Designing an antibody Fv against a bacterial tetraphosphatase

The starting design is an antibody Fv that sits across helices, strands and loops of bacterial bis(5'-nucleosyl)-tetraphosphatase (asymmetrical). Every structure and outcome here is computed, with no affinity measurement behind it.

Target: MNKEFSAGAVIFKREGDKILFLVIYSKRNNIWSFPKGHLERGETEKQAALREIKEEVGLDNLQFVEGFIEKIRYDTVSKRLPFQGERIEKYVTYFLCEIKFQDIIVDGREIADYKFLPLDKAEQMIKFRNLTILLRRAYDFLQGM

Starting design: VH: QVQLQESGPGLVKPSETLSLTCTVSGFFISSYFWHWVRQAPGKGLEWLGVIDSRGITLYNTPFTSRLTISVDTSKNQFSLKLSSVTAADTAVYYCAREYNHVIDHWGQGTLVTVSS VL: EIVLTQSPDFQSVTPKEKVTITCRASQSVGDQLHWYQQKPDQSPKLLIKHASELVSGIPSRFSGSGSGTDFTLTINSLEAEDAATYYCQQAIYSPSTFGQGTKLEIK

This is the structural model for those sequences.
Amino acid sequence: MNKEFSAGAVIFKREGDKILFLVIYSKRNNIWSFPKGHLERGETEKQAALREIKEEVGLDNLQFVEGFIEKIRYDTVSKRLPFQGERIEKYVTYFLCEIKFQDIIVDGREIADYKFLPLDKAEQMIKFRNLTILLRRAYDFLQGM
Amino acid sequence: QVQLQESGPGLVKPSETLSLTCTVSGFFISSYFWHWVRQAPGKGLEWLGVIDSRGITLYNTPFTSRLTISVDTSKNQFSLKLSSVTAADTAVYYCAREYNHVIDHWGQGTLVTVSS
Amino acid sequence: EIVLTQSPDFQSVTPKEKVTITCRASQSVGDQLHWYQQKPDQSPKLLIKHASELVSGIPSRFSGSGSGTDFTLTINSLEAEDAATYYCQQAIYSPSTFGQGTKLEIK
């Protein structure tokens, strides 16, 4: 089975003692999720994540949390050349990124809405199981720092 | 050959805790997702929850306050505890293995009856 | 929560007939829909994964089709041993859910 690769990030900010996670609403997929997109030729996974985060939510001043790299794999039907219409294995690498005082600007075409939510409320919004587990792993990682 | 085997008491009194263990052979428990599913007599399958290889759990909403799933990698086992049981918790309890979003192996199931 | 609705709930069938069971999801699950067979007093057994992939060791009379919200399990030329309850299932969204089941009995 052919493979496709994407990268993105779980993005959070701190408000006092609270950790708030960024969740975004994808028009194409009709789900709440995290920013991600396909790797382009010559990009590292971090470069792809940064490009997609800026494109989708307008953020460009992100601090990567050292040591958090999580990879999600699933089977799907490809929506991109060269494998469009074929079943593929999809790999998404997620980083963990902190932001400070920065406005969110959704792109309006792919991303319709966003929220910053504490863990329990973010989990209620994220229905895709692999992303729910990713969110829990991110939270646990931050608590063990 | 992969085998999953449920074990635990078949009779539990109301208000007490139902406790089951799934013993896994043929695979290391640290490599997969591990489910508990139950089936009340004459009824359909009801998903209870899952634990991943790092101990992260997800529970079905009605069970969030009563259900604990845990893993013991040294014994190649994972466990279920369901507190404050009632007669409605009488069911056959299955443990199951998941690979790549597909439950591909099931235990034989164990009947747990909740009765005074 | 994704509700999986099977049809029919029950069907009395004759050997060698073609049997069709449907599963409708309340929202799209893509191809992430799986079929299980459960014989009386036995554990569920995986038949079809990813809507249409026949599991190794399952007889070729079983087939699956569909995507998105509408799925079908087909038994071409039913055998007596196929009398069982059949469930569809998804696990891509949390919580994982099962259809209510379709019971097949032999006439």

Numbering is sequential along each chain. Antibody residues are marked heavy or light, and all others belong to the target.

Heavy Phe33, Ile56 and Leu58 gather around the helical Ile133. Salt bridges join heavy Asp52 to Arg137, heavy Arg54 to Glu70, heavy Glu98 to Arg129, and light Asp31 and Glu53 to Arg87. The third light-chain loop lies along Lys127, Phe128 and Arg129.

What happens with light Gln32Met, His50Gly, Ile92Arg and Ser94Ala together?

Result: The mutant underperforms the starting design in silico. Light positions 32 and 94 lose hydrogen bonds to the backbones of Asp75 and Lys127, and glycine leaves little against Arg87. New packing, including methionine against Phe128, apparently does not compensate.

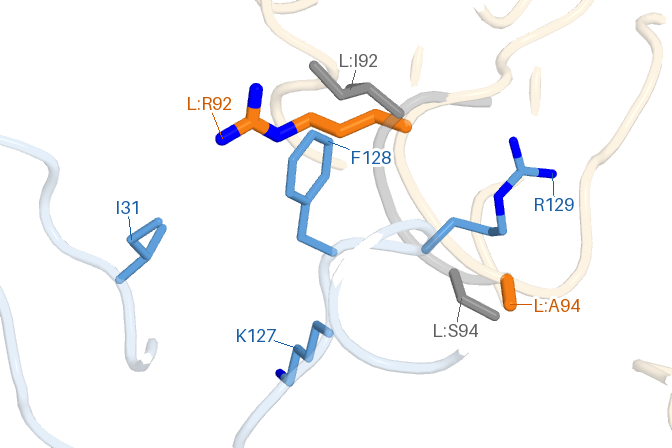
Light Ile92Arg and Ser94Ala near Lys127, Phe128 and Arg129, with old side chains gray, new ones orange and target residues blue. In every panel, a dashed line is a polar contact in that particular model; the text follows the consensus of the predictions, so the two can differ.

How about heavy Ile56Gln, Leu58Asn and Asn100His with light Asp31Ile?

Result: It is predicted to bind worse than the start. Heavy position 58 lets go of Arg129 and Ile133, light 31 loses its salt bridge, and heavy 100 moves its hydrogen bond from Asp75 to Arg73. Polar side chains may be poor cover for the hydrophobic Ile133.

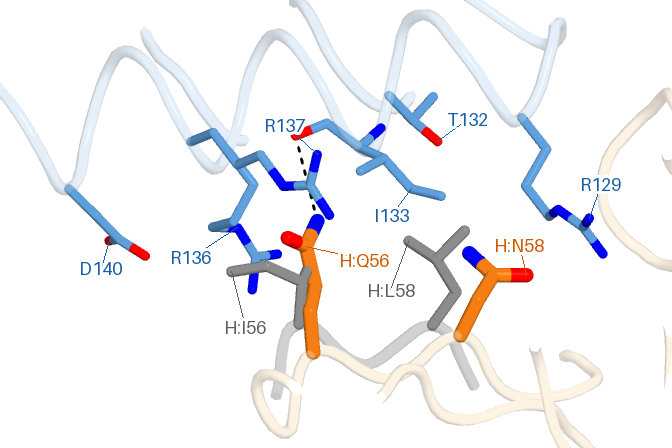
Heavy Ile56Gln and Leu58Asn near Thr132, Ile133 and Arg136.

What does heavy Arg54Glu with heavy Ile56Tyr do?

Result: The predicted effect is negative. Reversing the charge removes a likely repulsion from Arg137, but also the bridge to Glu70. The tyrosine hydrogen-bonds to Asp140 while losing Ile133 and Arg136, so either replacement could be responsible.

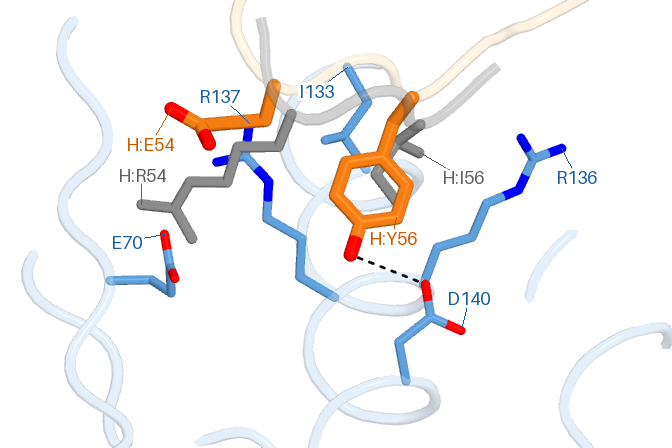
Heavy Arg54Glu and Ile56Tyr near Glu70, Arg137 and Asp140.

And if heavy Ile56Tyr is paired with light Tyr93Trp?

Result: This comes out behind the start in the prediction. Both rings keep the old partners, with tyrosine adding Asp140 and tryptophan adding Ile31. The contacts do not explain the decline.

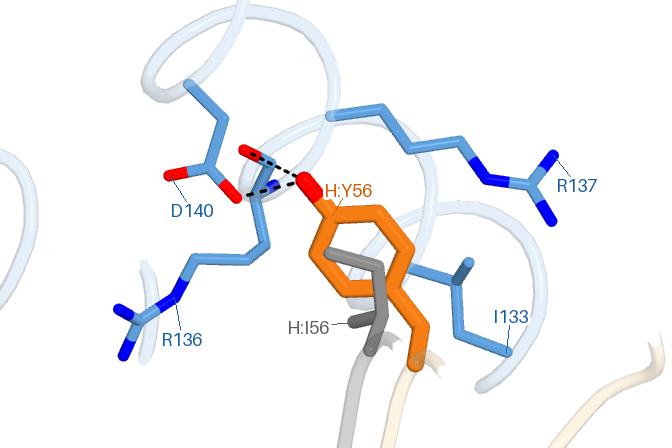
Heavy Ile56Tyr beside Ile133, Arg136, Arg137 and Asp140.

What follows from heavy Ile56Tyr and Thr57Glu plus light Asp31Tyr and Ala91Tyr?

Result: Predicted binding is about the same, so the start stays. The light-chain tyrosines add packing, at 31 against Asp75 through Val77 and at 91 against Arg129. That may be offset by lost salt bridges from light 31 and heavy Arg54, and lost packing by heavy Leu58.

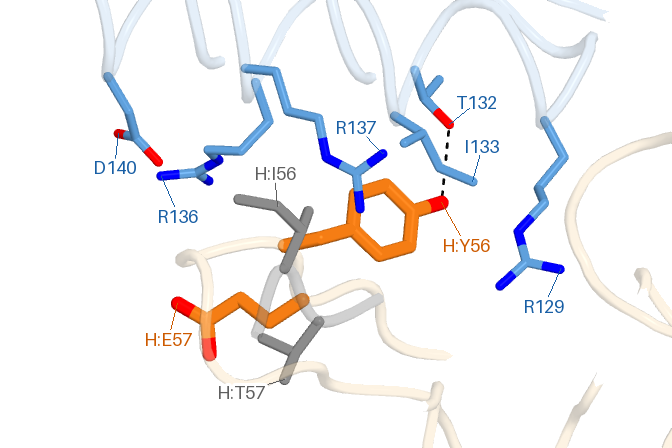
Heavy Ile56Tyr and Thr57Glu near Thr132, Ile133 and Arg136.

What would you expect from light Ala91Gln and Tyr93Asp?

Result: The pair is expected to reduce affinity greatly. Aspartate forms a salt bridge with Lys127 but gives up the ring's contact with Phe128. Heavy-chain hydrogen bonds to Asp75 and Asn130 also vanish, suggesting a wider disturbance.

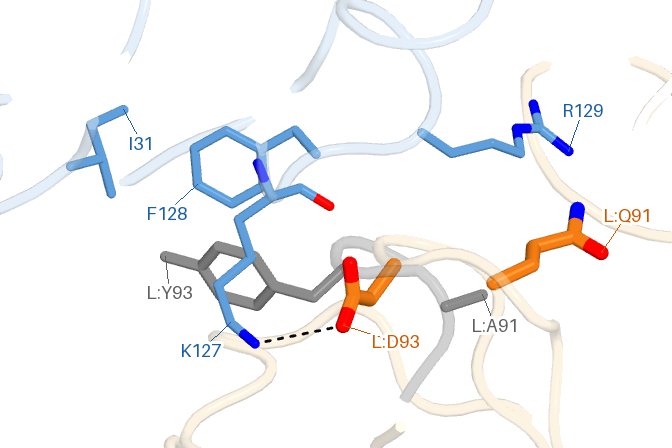
Light Ala91Gln and Tyr93Asp near Lys127, Phe128 and Arg129.

How does heavy Glu98Gln with light Gln32Tyr fare?

Result: It is predicted to bind far worse than the start. The original residues held Arg129 by a salt bridge and the Asp75 backbone by a hydrogen bond. The mutant cannot be placed reliably, so lost charge and added bulk are only possible causes.

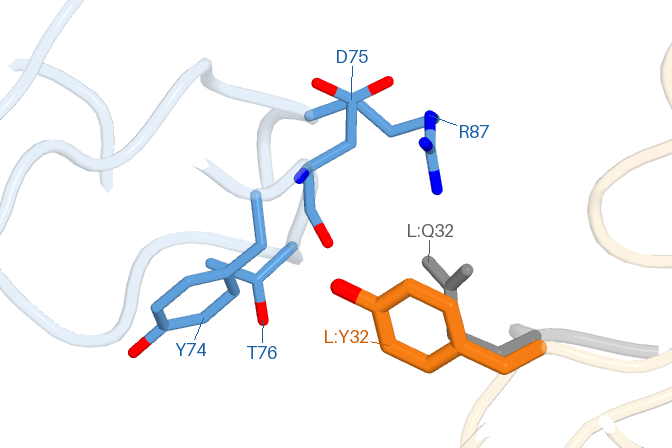
Light Gln32Tyr, laid onto the earlier design's pose, near Asp75 and Arg87.

What about heavy Asn100Ser with light Gly30Phe?

Result: This outperforms the start in silico and becomes the best design so far. Phenylalanine reaches Phe128, where glycine made no steady contact, and serine hydrogen-bonds to Asp75 as asparagine did, now through that residue's backbone. Aromatic packing is a plausible reason, though neither replacement is tested alone.

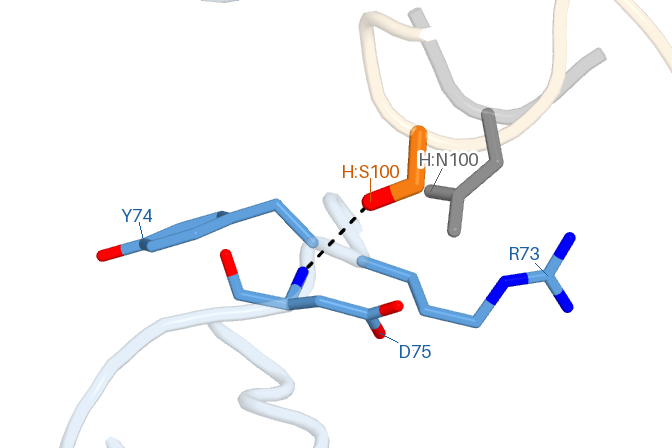
Heavy Asn100Ser beside Arg73, Tyr74 and Asp75.

From there, what do heavy Ser31Gly, Phe33Tyr and His101Asn with light Ala91Leu do?

Result: The predicted effect is positive, and all four carry forward. Heavy Tyr33 keeps Ile133 but drops Arg129, and heavy Asn101 retains Tyr74 and Asn130. The glycine has no steady contact, and the leucine only grazes Arg129. Apart from a new backbone hydrogen bond between light His50 and Arg87, the contacts offer little explanation.

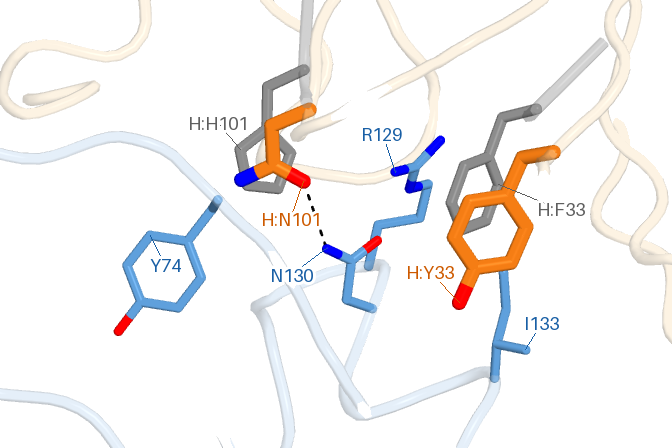
Heavy His101Asn and Phe33Tyr near Tyr74, Asn130 and Ile133.

What comes of heavy Phe28Ser and Tyr99Asp?

Result: The mutant is about level with the best design so far in the prediction and is not kept. Aspartate turns packing against Arg73 into a salt bridge, but sits near the negative Glu89, so the effects may cancel. Heavy position 28 makes no lasting contact either way.

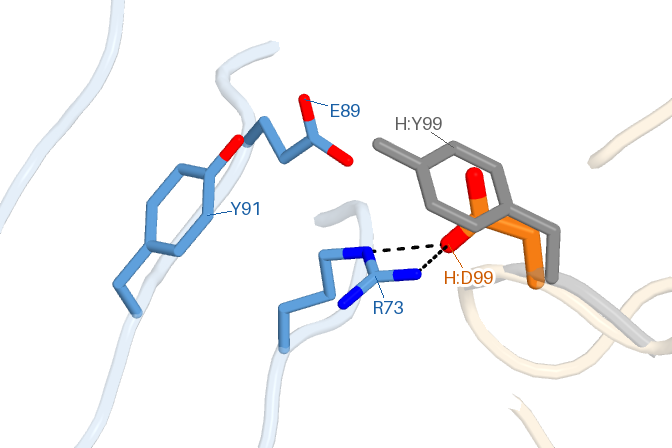
Heavy Tyr99Asp near Arg73, Glu89 and Tyr91.

And heavy Tyr99Asp with light Glu53Thr?

Result: This pair comes out ahead in the prediction and is kept. Aspartate again bridges to Arg73 near Glu89. Threonine gives up a salt bridge with Arg87 but removes a negative charge near Asp75. Comparison with the previous mutant suggests that this relief matters, although the two also differ at heavy 28.

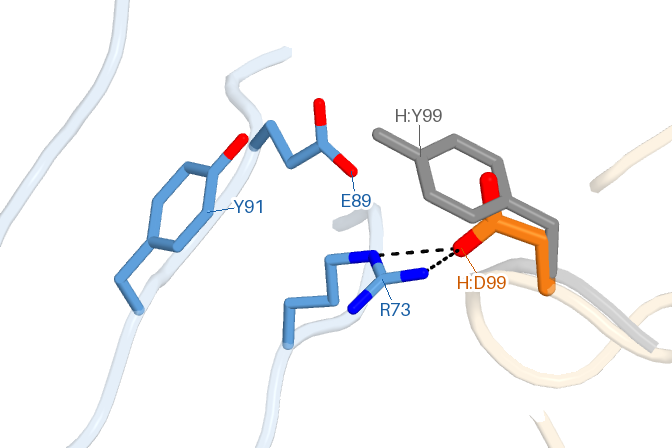
Heavy Tyr99Asp beside Arg73, Glu89 and Tyr91.

What happens on adding heavy Asp52Tyr and Ser100Gln?

Result: The predicted effect is strongly negative. Tyrosine still touches Ile133 but loses the salt bridge to Arg137, a likely cost. Glutamine keeps the hydrogen bond that serine now makes to Glu89, while shifting its packing from Tyr74 to Arg73. Backbone hydrogen bonds from heavy Gly31 and light Leu91 also disappear.

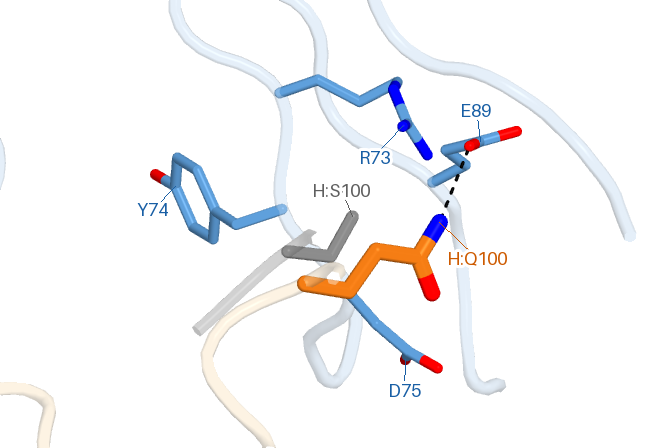
Heavy Ser100Gln near Arg73, Tyr74 and Glu89.

How do heavy Tyr33Phe and Asp99Tyr fare with light Gln32Glu and Leu91Asp?

Result: They underperform the best design so far by a wide margin in silico. Heavy 33 keeps Ile133, while heavy 99 trades its salt bridge for hydrogen bonds and packing. Light Glu32 loses the bond to the Asp75 backbone and may be repelled by that acid. A new bridge from light Asp91 to Arg129 does not rescue the combination.

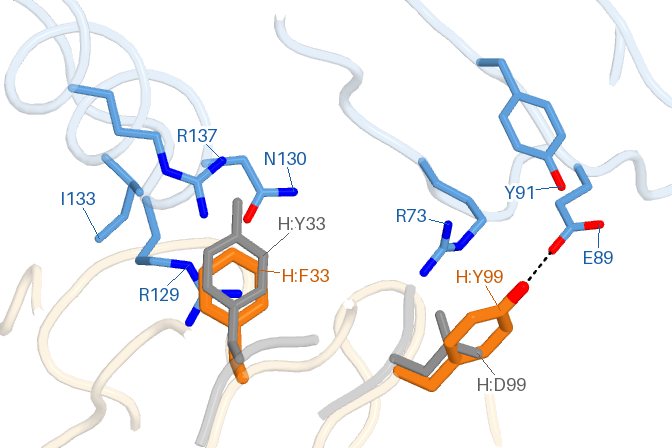
Heavy Tyr33Phe and Asp99Tyr near Arg73, Glu89 and Ile133.

What do heavy Thr57Pro and Glu98Asp change?

Result: Expected affinity is about unchanged, and neither is kept. Proline preserves the backbone hydrogen bond to Arg136, and the shorter acid still bridges to Arg129, which may explain the tolerance.

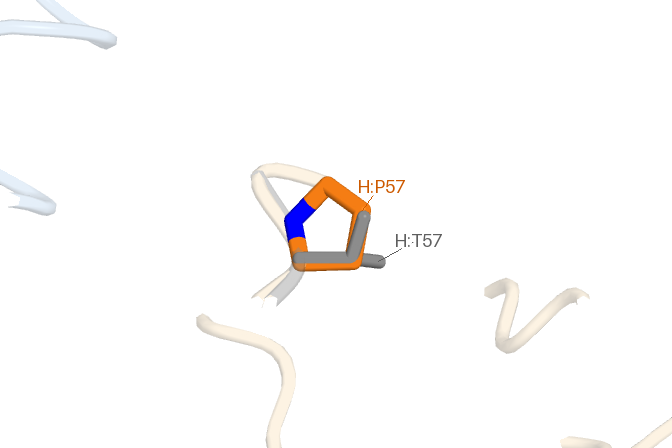
Heavy Thr57Pro, with no target residue close enough to be drawn.

The overall best design carries heavy Ser31Gly, Phe33Tyr, Tyr99Asp, Asn100Ser and His101Asn with light Gly30Phe, Glu53Thr and Ala91Leu. It is predicted to bind far better than the start, with a confidently modelled interface.

Final design: VH: QVQLQESGPGLVKPSETLSLTCTVSGFFISGYYWHWVRQAPGKGLEWLGVIDSRGITLYNTPFTSRLTISVDTSKNQFSLKLSSVTAADTAVYYCAREDSNVIDHWGQGTLVTVSS VL: EIVLTQSPDFQSVTPKEKVTITCRASQSVFDQLHWYQQKPDQSPKLLIKHASTLVSGIPSRFSGSGSGTDFTLTINSLEAEDAATYYCQQLIYSPSTFGQGTKLEIK

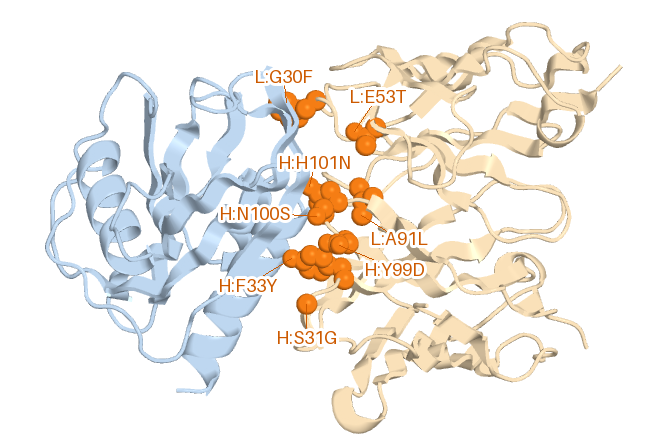
The final complex, with the target pale blue, the binder pale orange and side chains that differ from the start as orange spheres.

What does this target want from a binder? The predictions favor acids facing its arginines: heavy 52 for Arg137, heavy 98 for Arg129, light 31 for Arg87 and, alongside light Thr53, heavy 99 for Arg73. They favor aromatic rings at light 30 and 93 against Phe128, and a ring at heavy 33 with aliphatic heavy 56 and 58 around Ile133. Heavy Arg54 pairs with Glu70, while neutral polar residues at light 32 and heavy 100 suit the area around Asp75 and Glu89.

Because replacements come in groups, these preferences are inferences. The predictions argue against removing the charge at heavy 52 or 98, crowding Asp75 with acids, or trading the ring at light 93 for a salt bridge. No mutant with tyrosine at heavy 56 comes out ahead, even when it touches more of the target.